Student: The target is a DUF5069 domain-containing protein, or perhaps one domain of it: MATDFRHGDFPRRGREALDGYLWLARVFDKARASRDGTIFDYIYPCPMDRGVFDRWGITSRMFDAALENARTDDEILAWLKARVPESRRDEANRWLLEEKIENLDRQDAEEGVVPA

The starting design is a 74-residue minibinder: SEKVRRLLRAFRRLYLRLERRRRNEEEAEARGITVEEAAEEDGTYDDDPMGMSPEEYREAMRVLLEEIIAELAA

In silico complex, binder last:
């Protein structure tokens, strides 16, 4: 989903899961905004984007190429699942929740996410 | 309104990022390092590092405030 971060849209939270993949929703939003020239004050790929890609075993270049044909969550998820075993997904998820928990919390606070 | 709430959230995000950028610039000058290095040390470089100058943040905030005012006047 293409978004315009200058005018009140936000990338989805890093904790949001697409079929068990944390960060995928967020990096998909940012990558599309980058292609569309609407990323504004966000960075793609940021160091956390690269950290997740490394653990999945893909590159940002591969992800960018996938966007040429993947326009929906289901499409990018299918592309990713064909390349990323569940053990790699789980490794990236653990890294985010254990090593990067403070970063996730700061992002939520900055973006005005109210804890449930 | 929903649009006003979204715009206020974006304004708040810019303000908080401006404060971080100012702090990173002060640290960078005090220590003779780059702003990126200062951001790396306080942990903020890892996620959406500060790519805008304080002037750019202020201008973006001004534009957004004008949009909020226009929406409230409608």
């Amino acid at each position: 989903m293409a978004t315009d971060f200058r005018h009140g849209d936000f990338p989805r939270r890093g904790r949001e899961a697409l079929d068990g993949y944390l960060w995928l929703a967020r990096v998909f939003d940012k990558a599309r905004a980058s292609r569309d020239g609407t990323i504004f004050d966000y960075i793609y790929p940021c160091p956390m984007d690269r950290g997740v890609f490394d653990r999945w075993g893909i590159t940002s270049r591969m992800f960018d190429a996938a966007l040429e044909n993947a326009r929906t969550d289901d499409e990018i998820l299918a592309w990713l699942k064909a390349r990323v075993p569940e053990s790699r997904r789980d490794e990236a998820n653990r890294w985010l929740l254990e090593e990067k928990i403070e970063n996730l919390d700061r992002q939520d606070a900055e973006e005005g996410v109210v804890p449930a | 309104s929903e649009k006003v709430r979204r715009l206020l959230r974006a304004f708040r995000r810019l303000y908080l990022r401006l404060e971080r950028r100012r702090r990173n610039e002060e640290e960078a000058e005090a220590r003779g390092i780059t702003v990126e290095e200062a951001a790396e040390e306080d942990g903020t470089y890892d996620d959406d590092p500060m790519g805008m100058s304080p002037e750019e943040y202020r201008e973006a905030m001004r534009v957004l405030l004008e949009e909020i005012i226009a929406e409230l006047a409608a």

How does it sit?

Tutor: Every structure and binding outcome here is a computer prediction, not a measurement. On the binder's first helix, Arg13 and Arg17 form salt bridges with target Asp41, and Arg17 and Arg20 with target Glu110. A binder loop runs past target Pro47 and Met48, pairing its Asp46 and Asp47 with target Lys100 and Arg106. The third helix reaches target His7 and Phe40. This design is our reference until a variant outperforms it.

Student: What does R9Y/L16K do in the first helix?

Tutor: Predicted affinity is about unchanged, so the reference stays. Binder Arg9 lies against target Phe10 and hydrogen-bonds to the Glu111 backbone. Tyrosine gives up that bond but rests on target Phe10, Glu111 and Gly112, perhaps compensating. Lys16 only grazes target Glu110, where leucine packs.

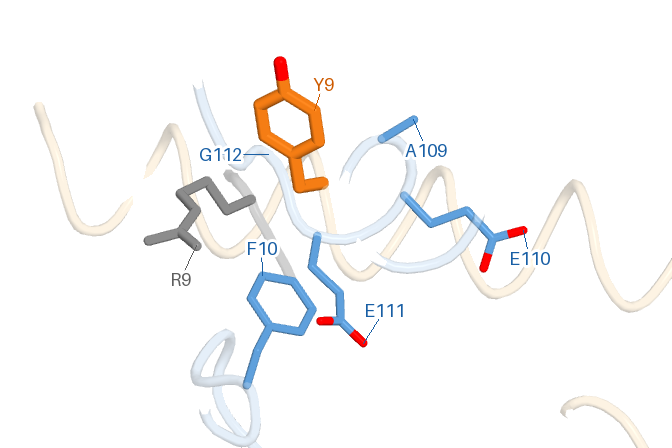
R9Y near target Phe10, Glu111 and Gly112, with the old side chain gray, the new one orange and target residues blue. Throughout, dashed lines are the polar contacts of just the one model drawn; the text follows the consensus of the predictions, so the two can differ.

Student: And R12H, on the same helix?

Tutor: Predicted affinity falls. Binder Arg12 hydrogen-bonds to the backbone of target Ala109 and Glu110, near a helix end, while histidine makes no lasting contact. It is probably too short to reach those carbonyls.

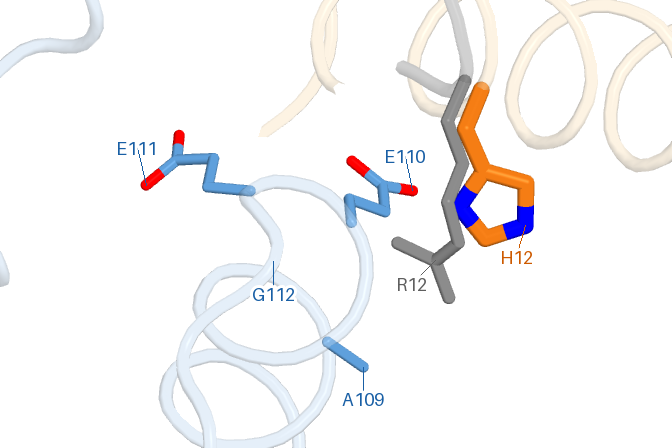
R12H beside target Ala109 and Glu110.

Student: What about E40A/T44S?

Tutor: It is about level by the score and is not kept. Binder position 40, in the second helix, has no steady target contact with either side chain. In the loop, Thr44 leans on target Arg106, whereas serine, a methyl group smaller, just brushes it. That packing seems dispensable.

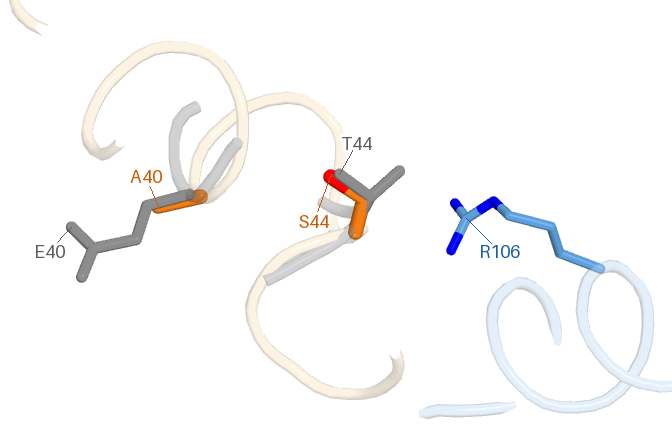
T44S and E40A, with target Arg106.

Student: How does L14A fare?

Tutor: It is predicted to destabilize the complex. Leu14, on the binder's first helix, fits against target Phe40 and Asp41, and alanine reaches neither. Binder Arg17 also loses its bond to the Asp41 backbone. Leucine's nonpolar bulk probably covers the aromatic ring and helps seat the helix.

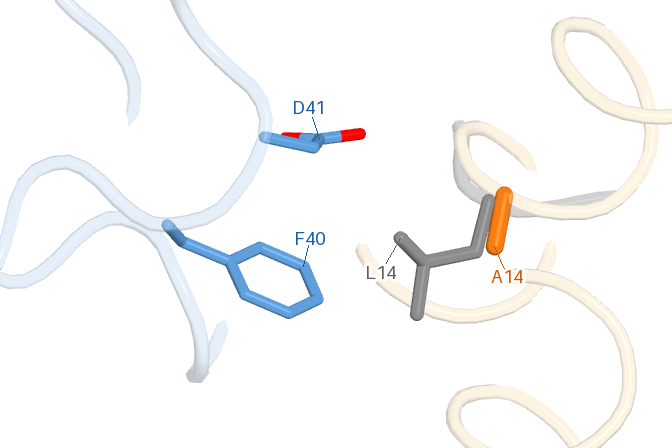
L14A next to target Phe40 and Asp41.

Student: What happens with T44S/M50K in the loop?

Tutor: Predicted affinity rises, and this becomes the reference. Binder Ser44 again eases off target Arg106. Met50 has no steady partner, and Lys50 only skims target Ile43, so the contacts hardly explain the gain. The neutral result for E40A/T44S hints at the lysine, but no variant isolates M50K.

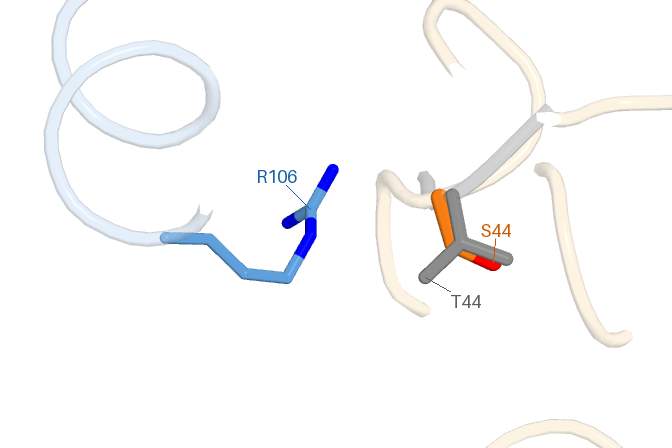
T44S beside target Arg106.

Student: With those swaps carried forward, what does M52G do?

Tutor: It is expected to reduce affinity sharply. Met52, in the binder loop, rests against target Asp41. Glycine loses that contact, and binder Leu7 and Leu14 come away from target His7 and Asp41, respectively. Removing the side chain may both leave a gap and loosen the loop.

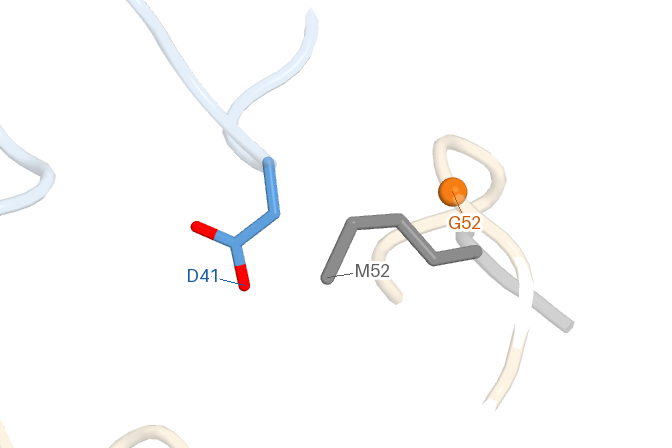
M52G near target Asp41.

Student: And K50P?

Tutor: That variant is inferior by the score. Binder Lys50's light touch on target Ile43 disappears, and some first-helix contacts go too, though others form. Proline restricts the backbone and lacks an amide hydrogen, which may not suit this part of the loop.

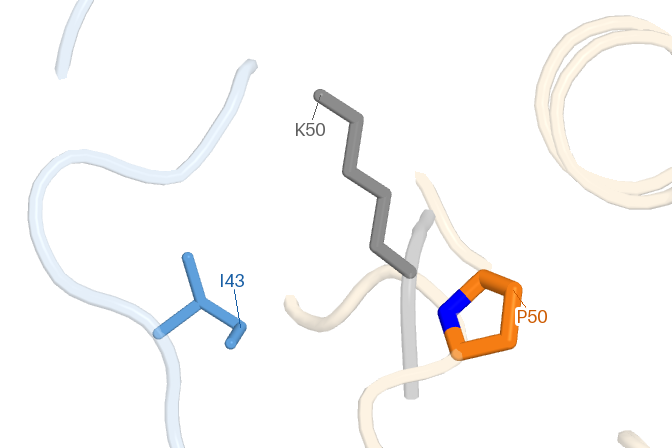
K50P alongside target Ile43.

Student: What about E67A, in the third helix?

Tutor: It is less likely to bind, by the model. Binder Glu67 hydrogen-bonds to target His7, while alanine has no polar side chain and makes no steady contact. Holding on to that histidine appears useful.

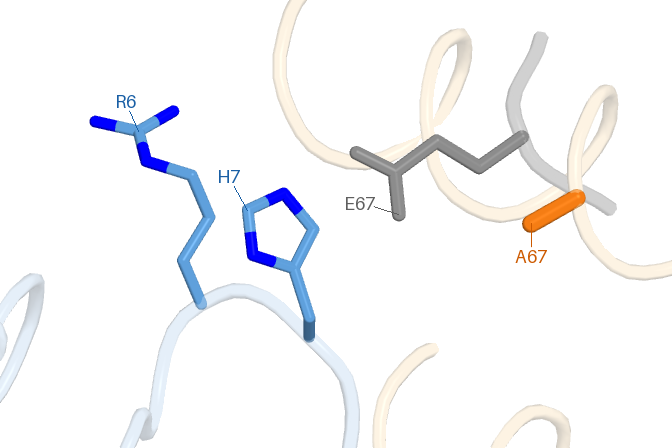
E67A with target Arg6 and His7.

Student: How does R9H/L14Y come out?

Tutor: Predicted affinity falls steeply. The binder cannot be placed reliably, so there are no new contacts to interpret. Histidine may miss binder Arg9's bond to the target Glu111 backbone, and tyrosine may crowd Leu14's spot on target Phe40 and Asp41. Either swap could be responsible.

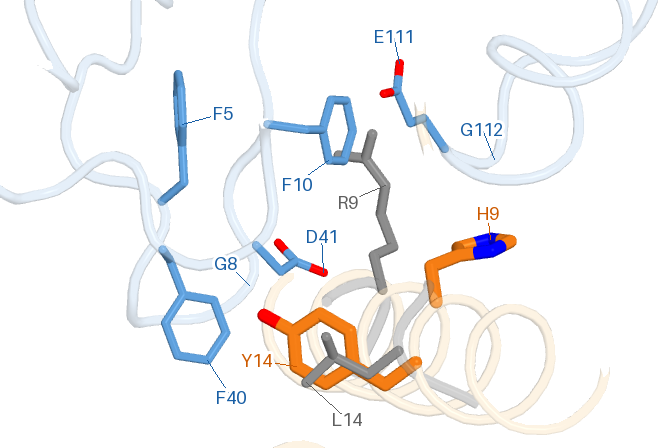
L14Y and R9H, with target Phe10, Phe40, Asp41 and Glu111.

Student: And P49V/E67Q?

Tutor: The pair is predicted to destabilize the complex greatly. In the binder loop, Pro49 sits on target Ile43 and Pro47, but valine lies on target Asp41 and Tyr42. Gln67 keeps only a faint contact with target His7. Binder Asp48 gains a salt bridge to target Arg26, yet binder Arg9 lets go of target Phe10 and Glu111. The shifted pose seems to cost more than it brings.

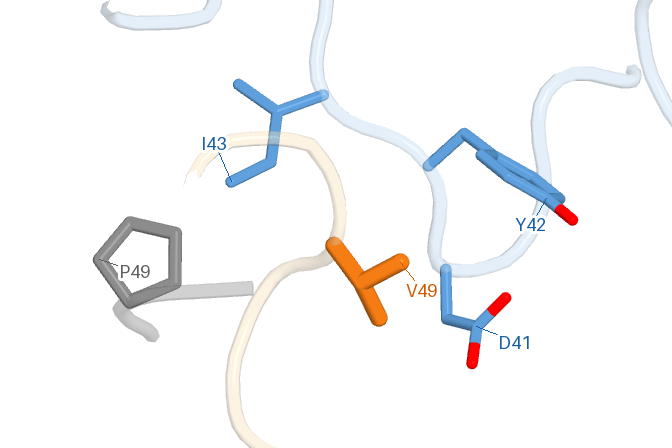
P49V near target Asp41, Tyr42 and Ile43, with the old binder laid onto the new pose.

Student: What does R12H/D46R do?

Tutor: It is far less likely to bind, by the model, and no dependable arrangement emerges. In the reference, binder Asp46 shares a backbone hydrogen bond with target Met48 and a salt bridge with target Lys100. Arginine would face that lysine with a like charge, plausibly adding to the penalty R12H carries alone.

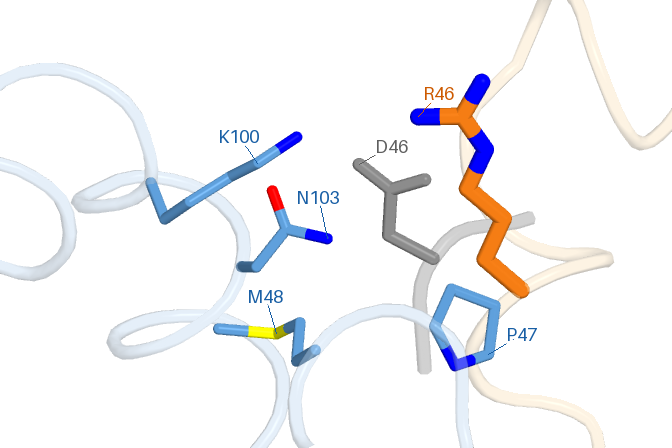
D46R among target Pro47, Met48, Lys100 and Asn103.

Student: What about P49A by itself?

Tutor: This swap is expected to enhance affinity, and it joins the reference. Alanine gives up proline's packing on target Ile43 and Pro47, only brushing Asp41 and Ile43. However, neighboring binder Asp48 gains salt bridges to target Arg26 and Lys30. A small, less constrained residue probably lets the loop bring its acid to that basic patch, here without the first-helix losses seen with P49V/E67Q.

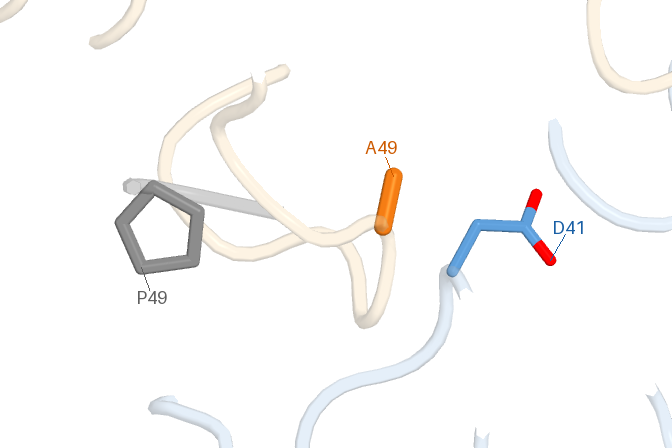
P49A near target Asp41, with the old binder overlaid on the new pose.

Student: How does V63A/E67Y fare from there?

Tutor: It is predicted to stabilize the complex, so both third-helix swaps are carried forward. Binder Glu67 by now scarcely reaches target His7, whereas tyrosine packs against it, offering a broad ring to the imidazole. Neither valine nor alanine at binder position 63 holds a target contact. Tyrosine is the likelier cause, though the pair leaves that open.

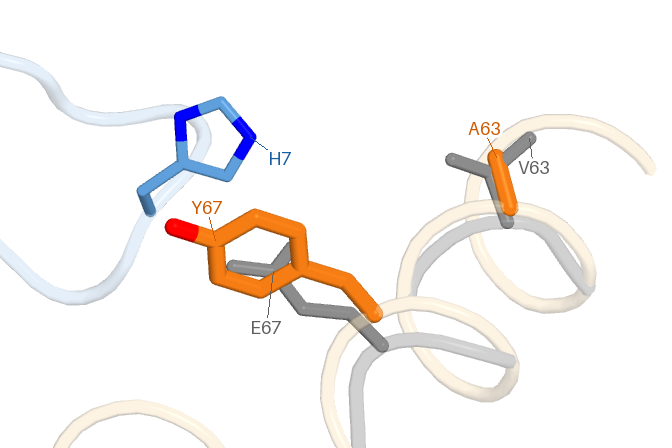
E67Y and V63A, with target His7.

Student: And R13Y/A49E?

Tutor: It is far inferior by the score. Binder Tyr13 packs widely and hydrogen-bonds to target Asp41, but lacks arginine's salt bridge there and its bond to the target Phe5 backbone. Binder Glu49 settles on target Tyr42 and, along with binder Asp47, comes close to target Glu110. Removing a positive charge and adding a negative one probably suits this acidic patch poorly.

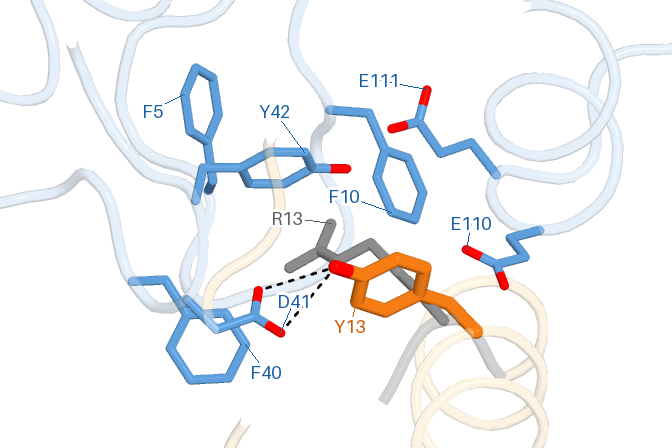
R13Y among target Phe5, Phe10, Asp41, Tyr42 and Glu110.

Student: What about D42Q/G43Q, where the second helix meets the loop?

Tutor: Predicted affinity drops a long way. Binder position 42 loses its slight contact with target Arg106. Gln43 keeps glycine's backbone bond to that arginine, but not the one to target Asn103, and binder Asp46 loses its salt bridge to target Lys100. Glycine may allow a turn that glutamine resists, though the swaps are not separated.

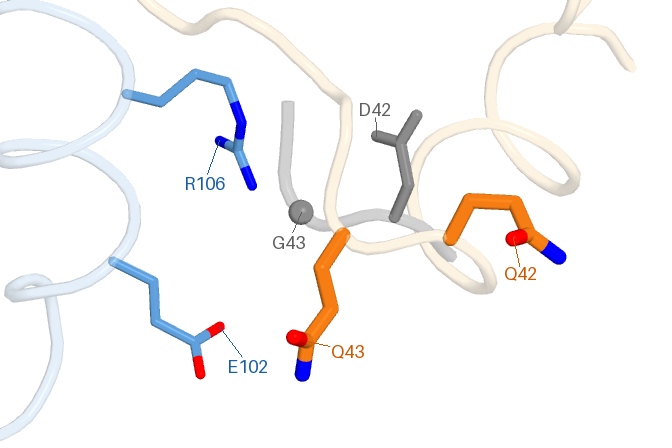
G43Q and D42Q near target Glu102 and Arg106.

Student: What does K3E do, at the start of the first helix?

Tutor: It is predicted to destabilize the complex markedly. Neither side chain has a steady target contact, and binder Arg6 even gains a salt bridge to target Asp9, so the contacts do not explain it. Longer-range electrostatics is one possibility.

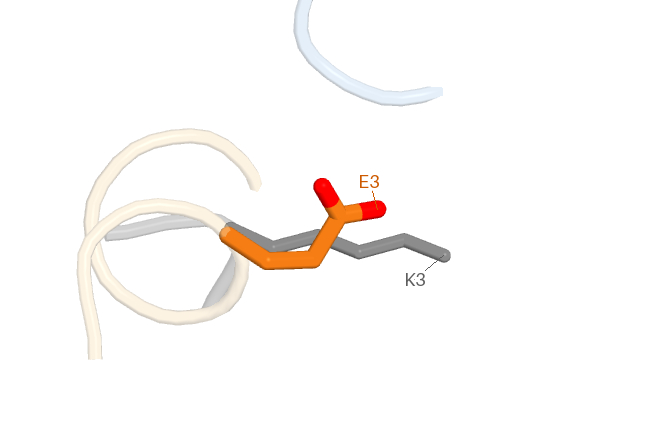
K3E, with no target residue close enough to be drawn.

Student: And L7M/S44T?

Tutor: By the model, it is much less likely to bind. Binder Leu7 nestles against target His7, while methionine only grazes His7 and Gly8. Thr44 regains its packing on target Arg106 as binder Arg20 loses its own. Since position 44 seems to matter little in E40A/T44S, losing leucine's branched shape is the stronger suspect, but that is an inference.

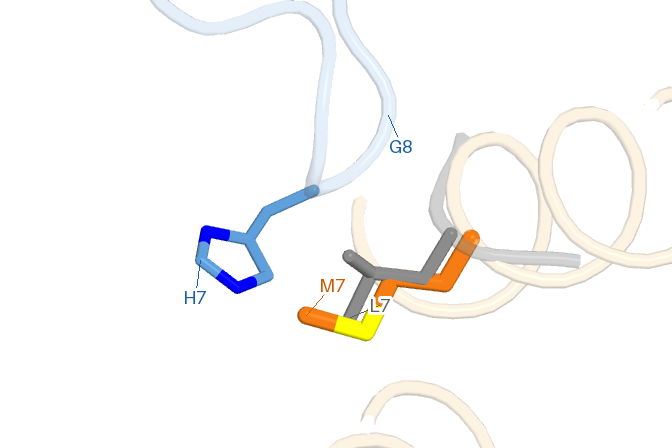
L7M beside target His7 and Gly8.

Student: How about R6I/R12H?

Tutor: This pair is expected to reduce affinity greatly. Binder Ile6 lies on target Gly8 just as arginine does, while His12 loses the bond to the target Ala109 backbone. R12H is already unfavorable alone, and removing another positive charge from the helix may compound it.

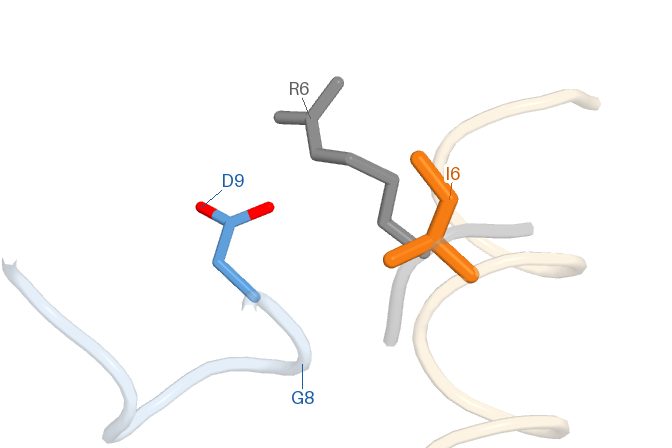
R6I next to target Gly8 and Asp9.

Student: What happens with R13F/K50Y?

Tutor: Predicted affinity falls heavily. Binder Phe13 still contacts target Phe10 and Tyr42, but cannot make arginine's salt bridge to Asp41 or its bond to the Phe5 backbone. In the reference, binder Lys50 now shares a backbone hydrogen bond with target Asp41. Tyr50 loses it, and binder Arg17 loses its bond to that backbone too. Aromatic packing seems a poor substitute for this polar network.

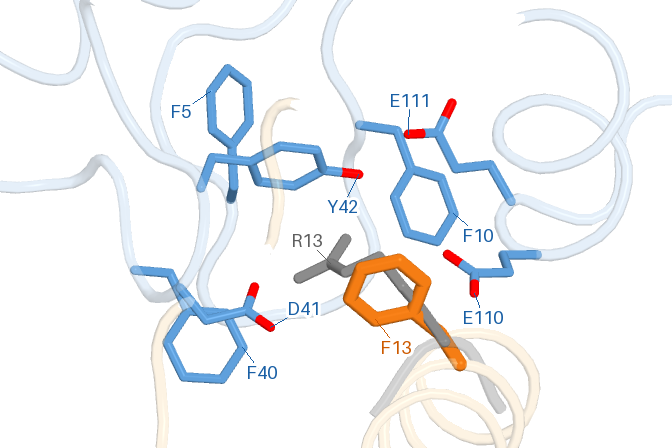
R13F among target Phe5, Phe10, Asp41 and Tyr42.

Student: Which design is best overall?

Tutor: The one carrying T44S/P49A/M50K/V63A/E67Y, which is far superior to the start by the score and has a confidently predicted interface. Its sequence is: SEKVRRLLRAFRRLYLRLERRRRNEEEAEARGITVEEAAEEDGSYDDDAKGMSPEEYREAMRALLEYIIAELAA

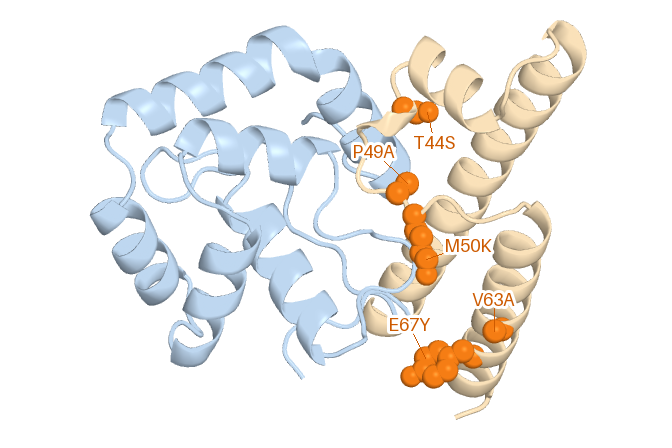
The whole final complex, with the target pale blue, the binder pale orange and side chains that differ from the start as orange spheres.

Student: So what does this target want from a binder?

Tutor: The predictions favor a positively charged first helix. Its Arg13, Arg17 and Arg20 meet the target's acidic Asp41 and Glu110, its Arg12 reaches the target backbone at Ala109, and its position 3 prefers lysine to glutamate. Around these, they favor close packing: binder Leu14 on target Phe40, binder Met52 on target Asp41, and probably binder Leu7 and Tyr67 on target His7.

In the loop, they favor acids, with binder Asp46 facing target Lys100, Asp47 facing target Arg106, and Asp48 facing target Arg26 and Lys30. Small residues nearby, binder Ala49 and perhaps Gly43, seem to help position them, while binder Lys50 lies along target Asp41.

The predictions argue against trimming binder Leu14 or Met52, histidine at 12 and proline at 50. On the less certain evidence of paired swaps, they also discourage aromatics in place of binder Arg13, and like charges facing target Lys100 or Glu110.